Student: The target is Immunity protein 35 from Chryseobacterium.

Target sequence: MNYTQKEILEKAKIILKDLQAKYYNEKNIKGASFEKEKSIHGNENKKLPCWTVLINEPVFNSSIFLYISDEDAEPIYIRSKHKTSEIIKNSDGTYIRK

Starting antibody Fv: VH: QVQLQESGPGLVKPSETLSLTCTVSGFSIIGYRLHWVRQAPGKGLEWLGVIFLSTLVTYNTPFTSRLTISVDTSKNQFSLKLSSVTAADTAVYYCARNRSKPFEHWGQGTLVTVSS VL: EIVLTQSPDFQSVTPKEKVTITCRASQSVGTSLHWYQQKPDQSPKLLIKHGTTLESGIPSRFSGSGSGTDFTLTINSLEAEDAATYYCQQKDFGTYTFGQGTKLEIK

The two are predicted to dock like this:
């Protein structure tokens, strides 16, 4: 485990500010949990150490899951009730859904 | 190529504040843990503290009341301020970075002498 | 707080000899222990990570062993350029500690 929960939650704030913009609310971030061998959405043969950040979505009364690699603290994908989106970093350093 | 370079005054008077800047190139500082380490003449390495994401700071216990580490992301720099210095703070000061590996990149170091 | 104690503090060595340096942690660090080499007037250089893993570009005469509290750095067939001070380092819950160093000199 390369990162602490505190470090991952702070990174999640940065990522979610980019992805949610004006709808971002840090109070919706509930916590993070670690899995040593997480299967990656869209590539089930690949496993890596990964953090799952749990975010409330009060508008839809649901949960959002943000997946952050423990190898470099970079996001991999985000999953909501209806959609899973890969996250990439734009040339200006902002995070966006692919 | 990754580079870290310390800069600041080489001489500081007792009771004043020691202030150093580490300028980095070849990487973005917000993606890495950024460290200060010092080495008194003829002595070993002493870890001072770390900053991550501009906001998360951890200081070595003896320095918690005197040490401030900060980041200027627009300049790709991070800084050290050590208040109320004495001759015991005379050392070579290094900046270093890490992420998943241990400290794989270090600055060249800068000597700071505390003297009247 | 974890204290790292190296042994010996100093050793005078002959080229081609096998050299061992030890690092003992005051409590278990698992495999979270690393070794650095520092030559005079130079910055430290990472040699071994996670107790046993050789960093890229480091000669194979260097090796590391141990876990928990007792760790060893070994130099097989010492070369003159290996005269330096060696430090162990650990990470524990966001803090970092160095051993006091082991200085190797060539006879």
């Amino acid at each position: 485990m390369n990162y602490t929960q505190k470090e991952i939650l702070e990174k999640a704030k940065i990522i979610l500010k980019d992805l949610q913009a004006k709808y971002y609310n840090e109070k919706n971030i509930k916590g993070a949990s670690f899995e040593k061998e997480k299967s990656i959405h869209g590539n089930e043969n690949k496993k890596l150490p990964c953090w799952t950040v749990l975010i409330n979505e009060p508008v839809f009364n649901s949960s959002i899951f943000l997946y952050i690699s423990d190898e470099d603290a970079e996001p991999i994908y985000i999953r909501s009730k209806h959609k899973t989106s890969e996250i990439i970093k734009n040339s200006d350093g902002t995070y966006i859904r692919k | 190529q990754v580079q870290l370079q310390e800069s600041g005054p080489g001489l500081v008077k007792p009771s004043e504040t020691l202030s150093l800047t580490c300028t980095v190139s070849g990487f973005s500082i917000i993606g890495y843990r950024l460290h200060w380490v010092r080495q008194a003449p003829g002595k070993g390495l002493e870890w001072l503290g770390v900053i991550f994401l501009s906001t998360l700071v951890t200081y070595n216990t003896p320095f918690t009341s005197r040490l401030t580490i900060s980041v200027d992301t627009s300049k790709n720099q991070f800084s050290l301020k050590l208040s109320s210095v004495t001759a015991a703070d005379t050392a070579v000061y290094y900046c270093a970075r890490n992420r998943s590996k241990p400290f794989e990149h270090w600055g060249q170091g800068t000597l700071v002498t505390v003297s009247s | 707080e974890i204290v790292l104690t190296q042994s010996p503090d100093f050793q005078s060595v002959t080229p081609k000899e096998k050299v061992t340096i030890t690092c003992r942690a005051s409590q278990s660090v698992g495999t979270s222990l690393h070794w650095y080499q520092q030559k005079p007037d130079q910055s430290p250089k990472l040699l071994i990570k996670h107790g046993t893993t050789l960093e890229s570009g480091i000669p194979s005469r260097f090796s590391g062993s141990g876990s928990g509290t007792d760790f060893t750095l070994t130099i097989n067939s010492l070369e003159a350029e290996d005269a330096a001070t060696y430090y162990c380092q650990q990470k524990d819950f966001g803090t970092y500690t160095f051993g006091q160093g082991t200085k190797l000199e060539i006879k």

Tutor: All the structures and binding effects here come from computation rather than measurement.

Student: The first step is H:T55F, with H: and L: marking the sequentially numbered heavy and light chains, and target residues left unprefixed. What happens?

Tutor: Predicted affinity falls. H:T55, in CDR-H2, hydrogen-bonds to E10 on a target helix. Phenylalanine cannot make that bond, which may be the cause, although the variant has no reliable pose to inspect. The starting design remains the template, our best so far.

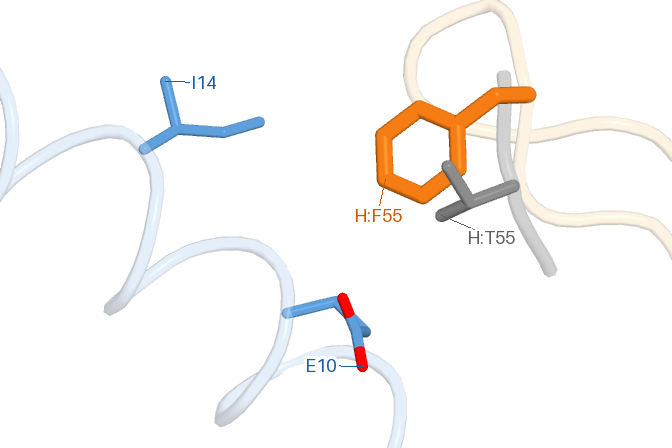
H:T55F near E10 and I14, with the old side chain gray, the new one orange and target residues blue. Here and below, any dashes link polar atoms that lie close in one sampled model; the text counts only contacts that most of the models share.

Student: What about H:S100G, in CDR-H3?

Tutor: The modelled interface improves, and this becomes the template. Serine only grazes N2 and E71, and glycine just brushes those two and Y3. Such faint contacts explain little; perhaps glycine lets the loop settle more comfortably.

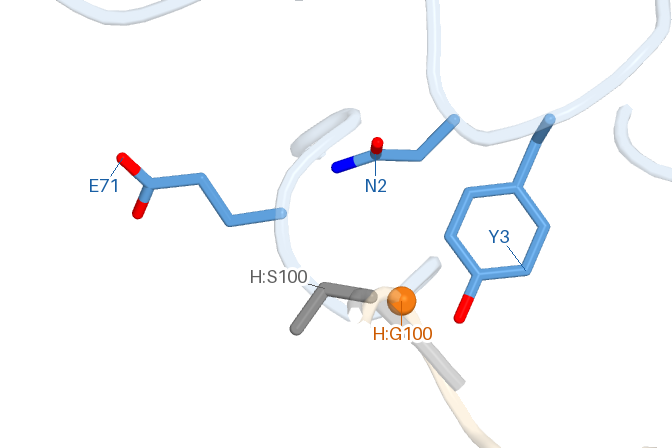
H:S100G beside target residues N2, Y3 and E71.

Student: And next door, H:R99N?

Tutor: Predicted affinity falls, so arginine stays. The backbone hydrogen bond to Y3 survives, and H:G100 gains one too, but the packing against D72 disappears. Asparagine is probably too short for this acidic loop, and it lacks a complementary charge.

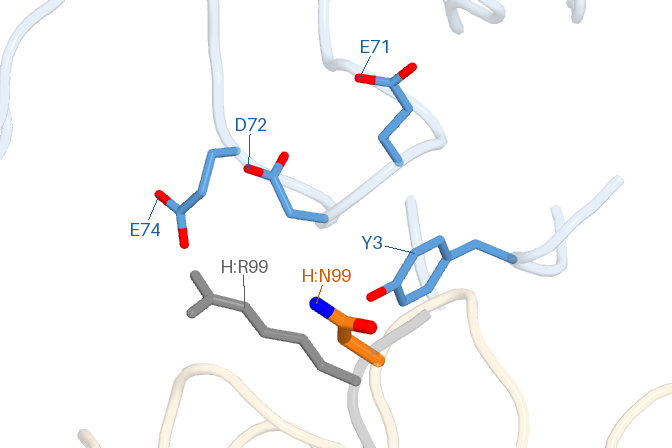
H:R99N with target residues Y3, E71, D72 and E74.

Student: How does H:R33F together with H:T55R fare?

Tutor: The modelled interface deteriorates sharply, and neither is kept. In the template, H:R33 of CDR-H1 hydrogen-bonds to the N2 backbone, rests against Y3 and forms a salt bridge with E7, while H:T55 bonds to E10. The variant cannot be placed with confidence. Phenylalanine offers none of arginine's polar interactions, but either mutation could contribute.

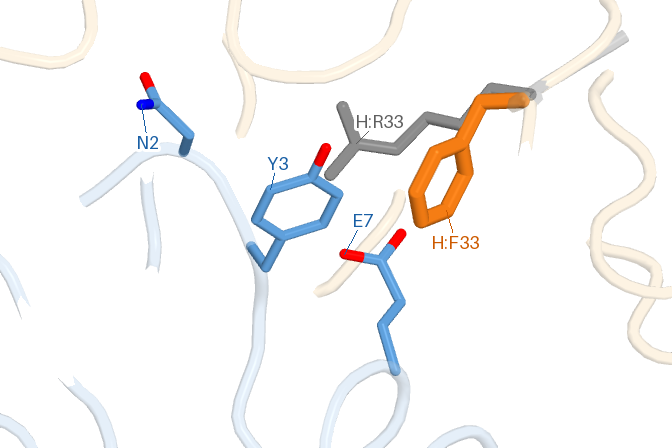
H:R33F with target residues N2, Y3 and E7.

Student: Next comes H:G31D with H:R99K.

Tutor: Predicted affinity rises, and both enter the template. H:G31, in CDR-H1, has no consistent contact, whereas aspartate forms a salt bridge with K89, despite lying near the similarly charged E74. H:K99 preserves the backbone bond to Y3 and the D72 packing, and adds a salt bridge with E74. Either new charge pair could account for the gain.

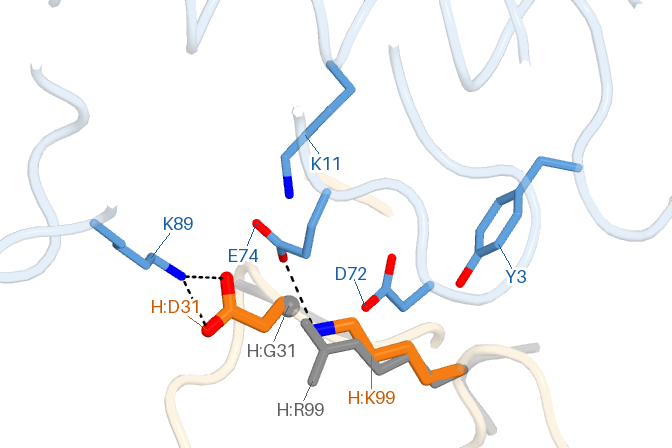
H:G31D and H:R99K among target residues Y3, D72, E74 and K89.

Student: What do H:R33W and H:F52K do?

Tutor: They bring a steep fall in predicted affinity, so the template stands. H:R33 normally engages N2, Y3 and E7, and H:F52, in CDR-H2, lies against Y3 and E7. No dependable pose emerges for the variant. Plausibly, a lysine elsewhere cannot replace arginine's bonds, and it also gives up a flat packing surface.

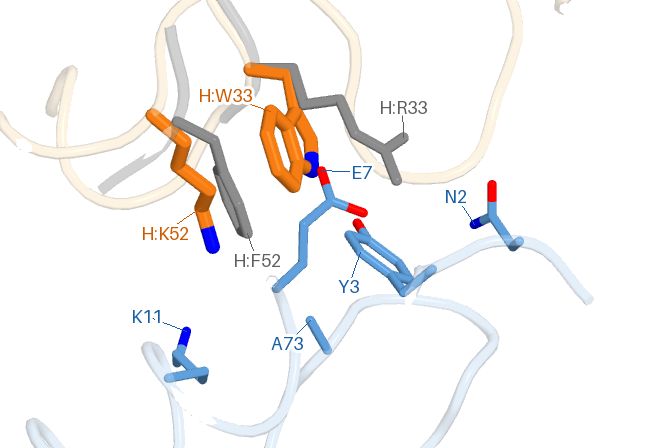
H:R33W and H:F52K laid onto the template's pose, near N2, Y3 and E7.

Student: And H:R33L with H:F52W, at the same positions?

Tutor: The modelled interface deteriorates badly, and both are dropped. With the pose uncertain, I cannot say what becomes of the contacts with N2, Y3 and E7. Leucine cannot form arginine's salt bridge, and tryptophan needs more room than phenylalanine; both may matter.

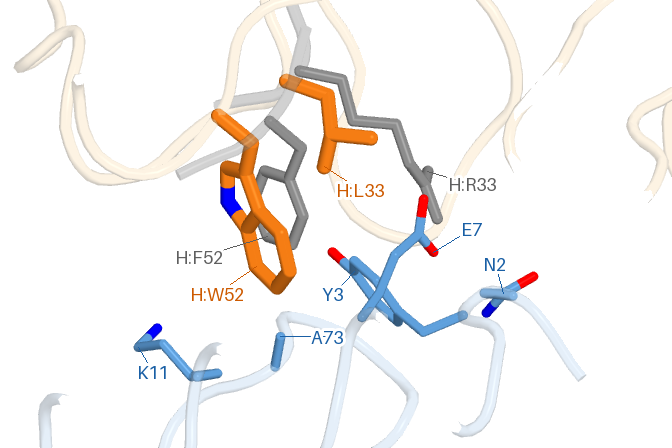
H:R33L and H:F52W near target residues N2, Y3, E7 and A73.

Student: What about H:L53H and H:L56R, both in CDR-H2?

Tutor: Predicted affinity falls a long way, so the leucines stay. They lie along the target helix, H:L53 against E10, K11 and I14, and H:L56 against K6, E7 and E10. Even charged residues offer hydrocarbon stretches for packing, which polar replacements may cover poorly. That is an inference, since the variant has no trustworthy pose.

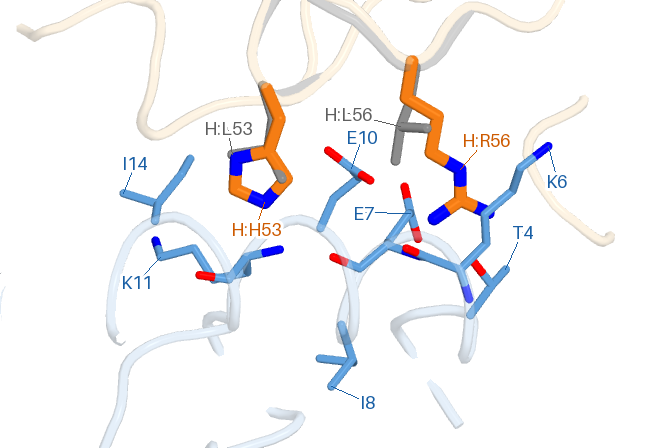
H:L53H and H:L56R laid onto the template's pose, beside K6, E7, E10, K11 and I14.

Student: The next step pairs H:K99R with L:F93E.

Tutor: The modelled interface improves, and both carry forward. The restored arginine keeps the backbone bond to Y3 and the D72 packing, though here it lacks lysine's salt bridge with E74. In CDR-L3, L:F93 has no stable contact, and glutamate only skims T4. These contacts do not explain the gain, and neither mutation can take the credit alone.

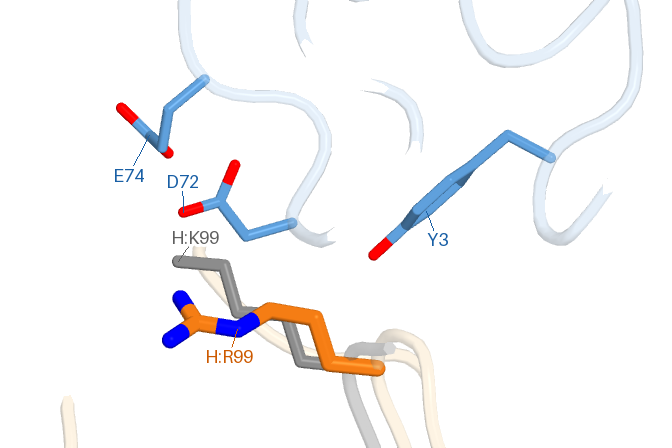
H:K99R with target residues Y3, D72 and E74.

Student: How about H:F52W with H:R99P?

Tutor: Predicted affinity falls sharply, leaving the template unchanged. Tryptophan still meets Y3 and E7 and also reaches A73. Proline retains the backbone bond to Y3 but loses the D72 packing. That loss, a stiffer loop or tryptophan's bulk could each be responsible.

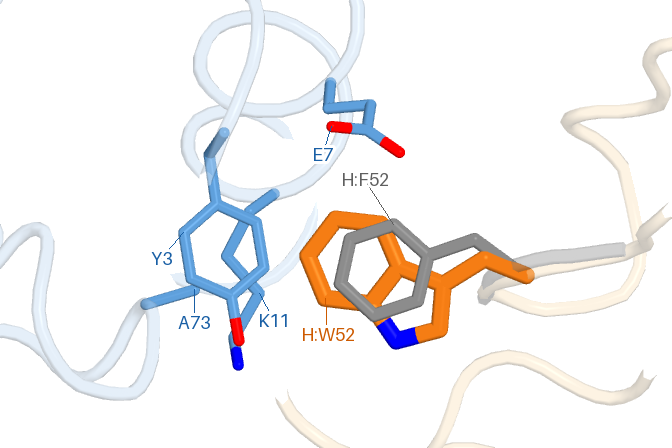
H:F52W with target residues Y3, E7, K11 and A73.

Student: What comes of H:D31R and H:T55R?

Tutor: The modelled interface deteriorates, so neither is adopted. H:R31 reverses aspartate's situation, pairing with E74 while sitting near the positive K89. H:T55 makes only glancing contact with E10 in this template, whereas arginine packs against E10 and I14 and forms a salt bridge with E10. Perhaps K89 is the more valuable partner, or immobilizing long side chains costs more than their contacts return.

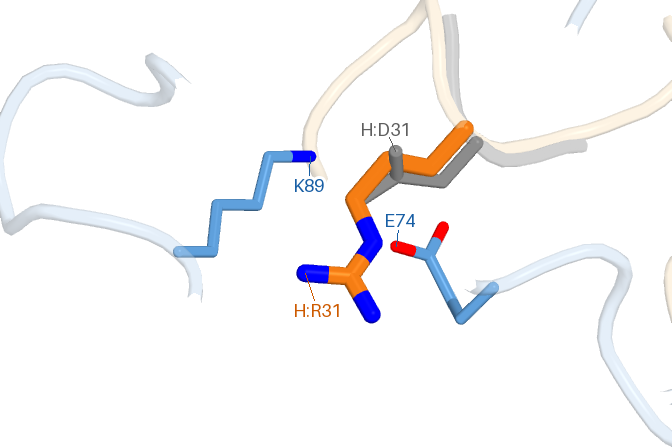
H:D31R with target residues E74 and K89.

Student: What happens with H:R33I and H:G100Y?

Tutor: Predicted affinity falls steeply, and the template keeps both its residues. There, H:R33 holds N2, Y3 and E7, while H:G100 lightly brushes N2, Y3 and E71. The variant's placement is too uncertain to show new contacts. Isoleucine cannot supply arginine's polar bonds, and tyrosine may crowd the space around glycine, so either could be at fault.

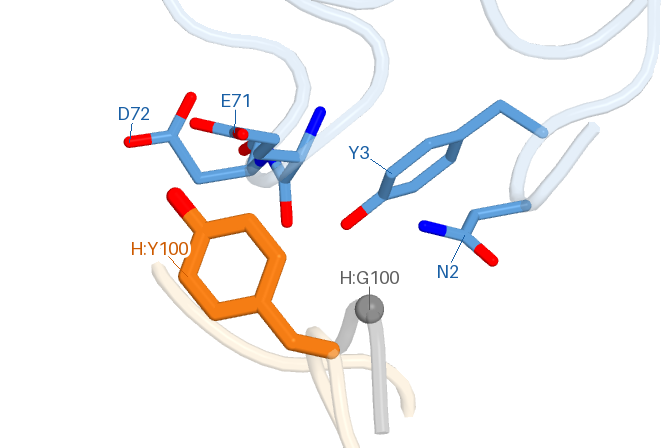
H:G100Y laid onto the template's pose, near N2, Y3, E71 and D72.

Student: And L:G94T, in CDR-L3?

Tutor: Predicted affinity rises substantially, giving a new template. Glycine hardly reaches T4, but threonine packs against E7, and neighbouring L:E93 now settles against T4. H:R99 also comes near K89, a like charge. As the only mutation, threonine earns the credit, probably by adding contact surface and steadying the loop.

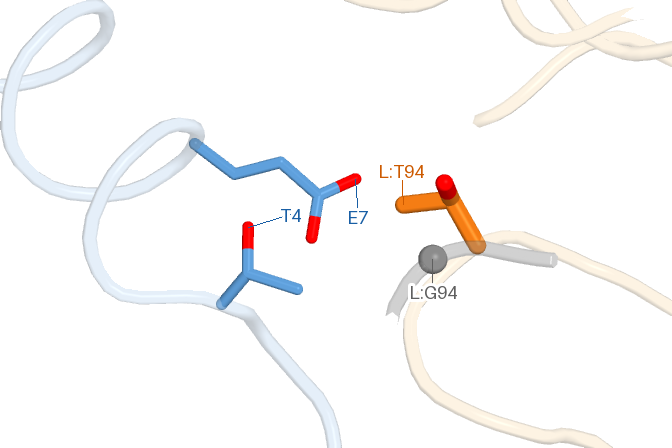
L:G94T with target residues T4 and E7.

Student: How does H:N98G with L:E55L turn out?

Tutor: The modelled interface deteriorates, and both are set aside. Neither H:N98 in CDR-H3 nor L:E55 in CDR-L2 touches the target consistently, and nor do their replacements. H:G100 even gains a backbone hydrogen bond to Y3, so the contacts leave the result unexplained. The original residues may help support the antibody's own loops.

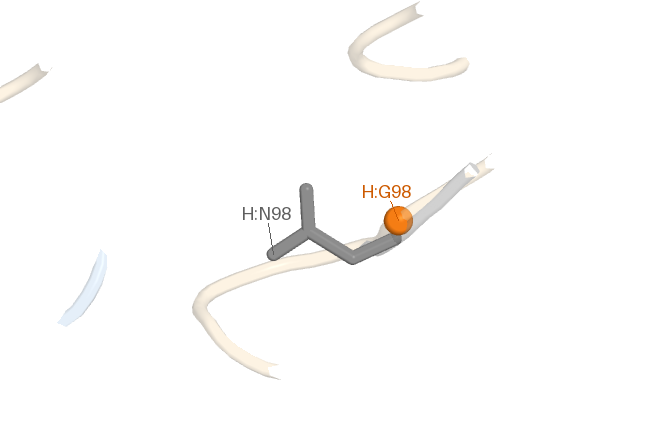
H:N98G, with no target residue close enough to be drawn.

Student: What about H:D31E and H:F52Y?

Tutor: Predicted affinity falls, so the template holds. Glutamate keeps aspartate's salt bridge with K89 and its closeness to E74, and tyrosine lies against Y3 and E7 as phenylalanine does. Elsewhere, H:R99 loses a hydrogen bond to the D72 backbone, though it also leaves the like-charged K89. The slightly larger side chains may disturb the fit nearby, but their effects cannot be separated.

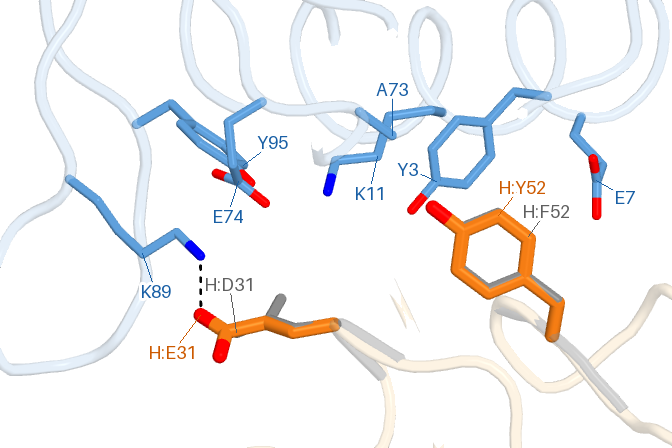
H:D31E and H:F52Y among target residues Y3, E7, E74 and K89.

Student: Which design comes out best overall?

Tutor: The template that follows L:G94T. It differs from the start by H:G31D, H:S100G, L:F93E and L:G94T, with much higher predicted affinity and a confidently modelled interface.

Final antibody Fv: VH: QVQLQESGPGLVKPSETLSLTCTVSGFSIIDYRLHWVRQAPGKGLEWLGVIFLSTLVTYNTPFTSRLTISVDTSKNQFSLKLSSVTAADTAVYYCARNRGKPFEHWGQGTLVTVSS VL: EIVLTQSPDFQSVTPKEKVTITCRASQSVGTSLHWYQQKPDQSPKLLIKHGTTLESGIPSRFSGSGSGTDFTLTINSLEAEDAATYYCQQKDETTYTFGQGTKLEIK

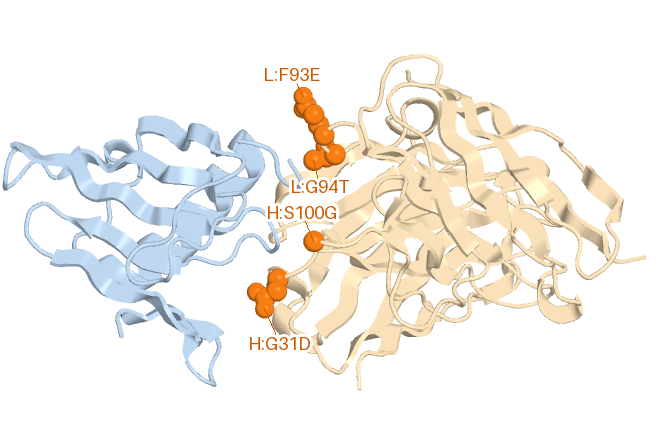
The whole final complex, with the target pale blue, the antibody pale orange and the side chains that differ from the start as orange spheres.

Student: So what does this target want from a binder?

Tutor: The predictions favor a grip on its N-terminal loop and the adjoining helix. Arginine at H:33 engages N2, Y3 and E7, while L:K91 also bonds to the N2 backbone. Phenylalanine at H:52 and leucines at H:53 and H:56 supply nonpolar packing, with a small threonine preferred at H:55. Threonine at L:94 adds packing against E7, and glutamate at L:93 rests on T4.

Around the acidic loop, they favor a long, positive side chain at H:99 to reach D72 and E74, aspartate at H:31 to pair with K89, and glycine at H:100.

They argue against short side chains at H:99, bulky ones at H:55, larger rings at H:52 and polar replacements for both leucines. Every variant lacking H:R33 also fares far worse in the models. Most of these warnings rest on paired mutations, so the blame on any one residue remains uncertain.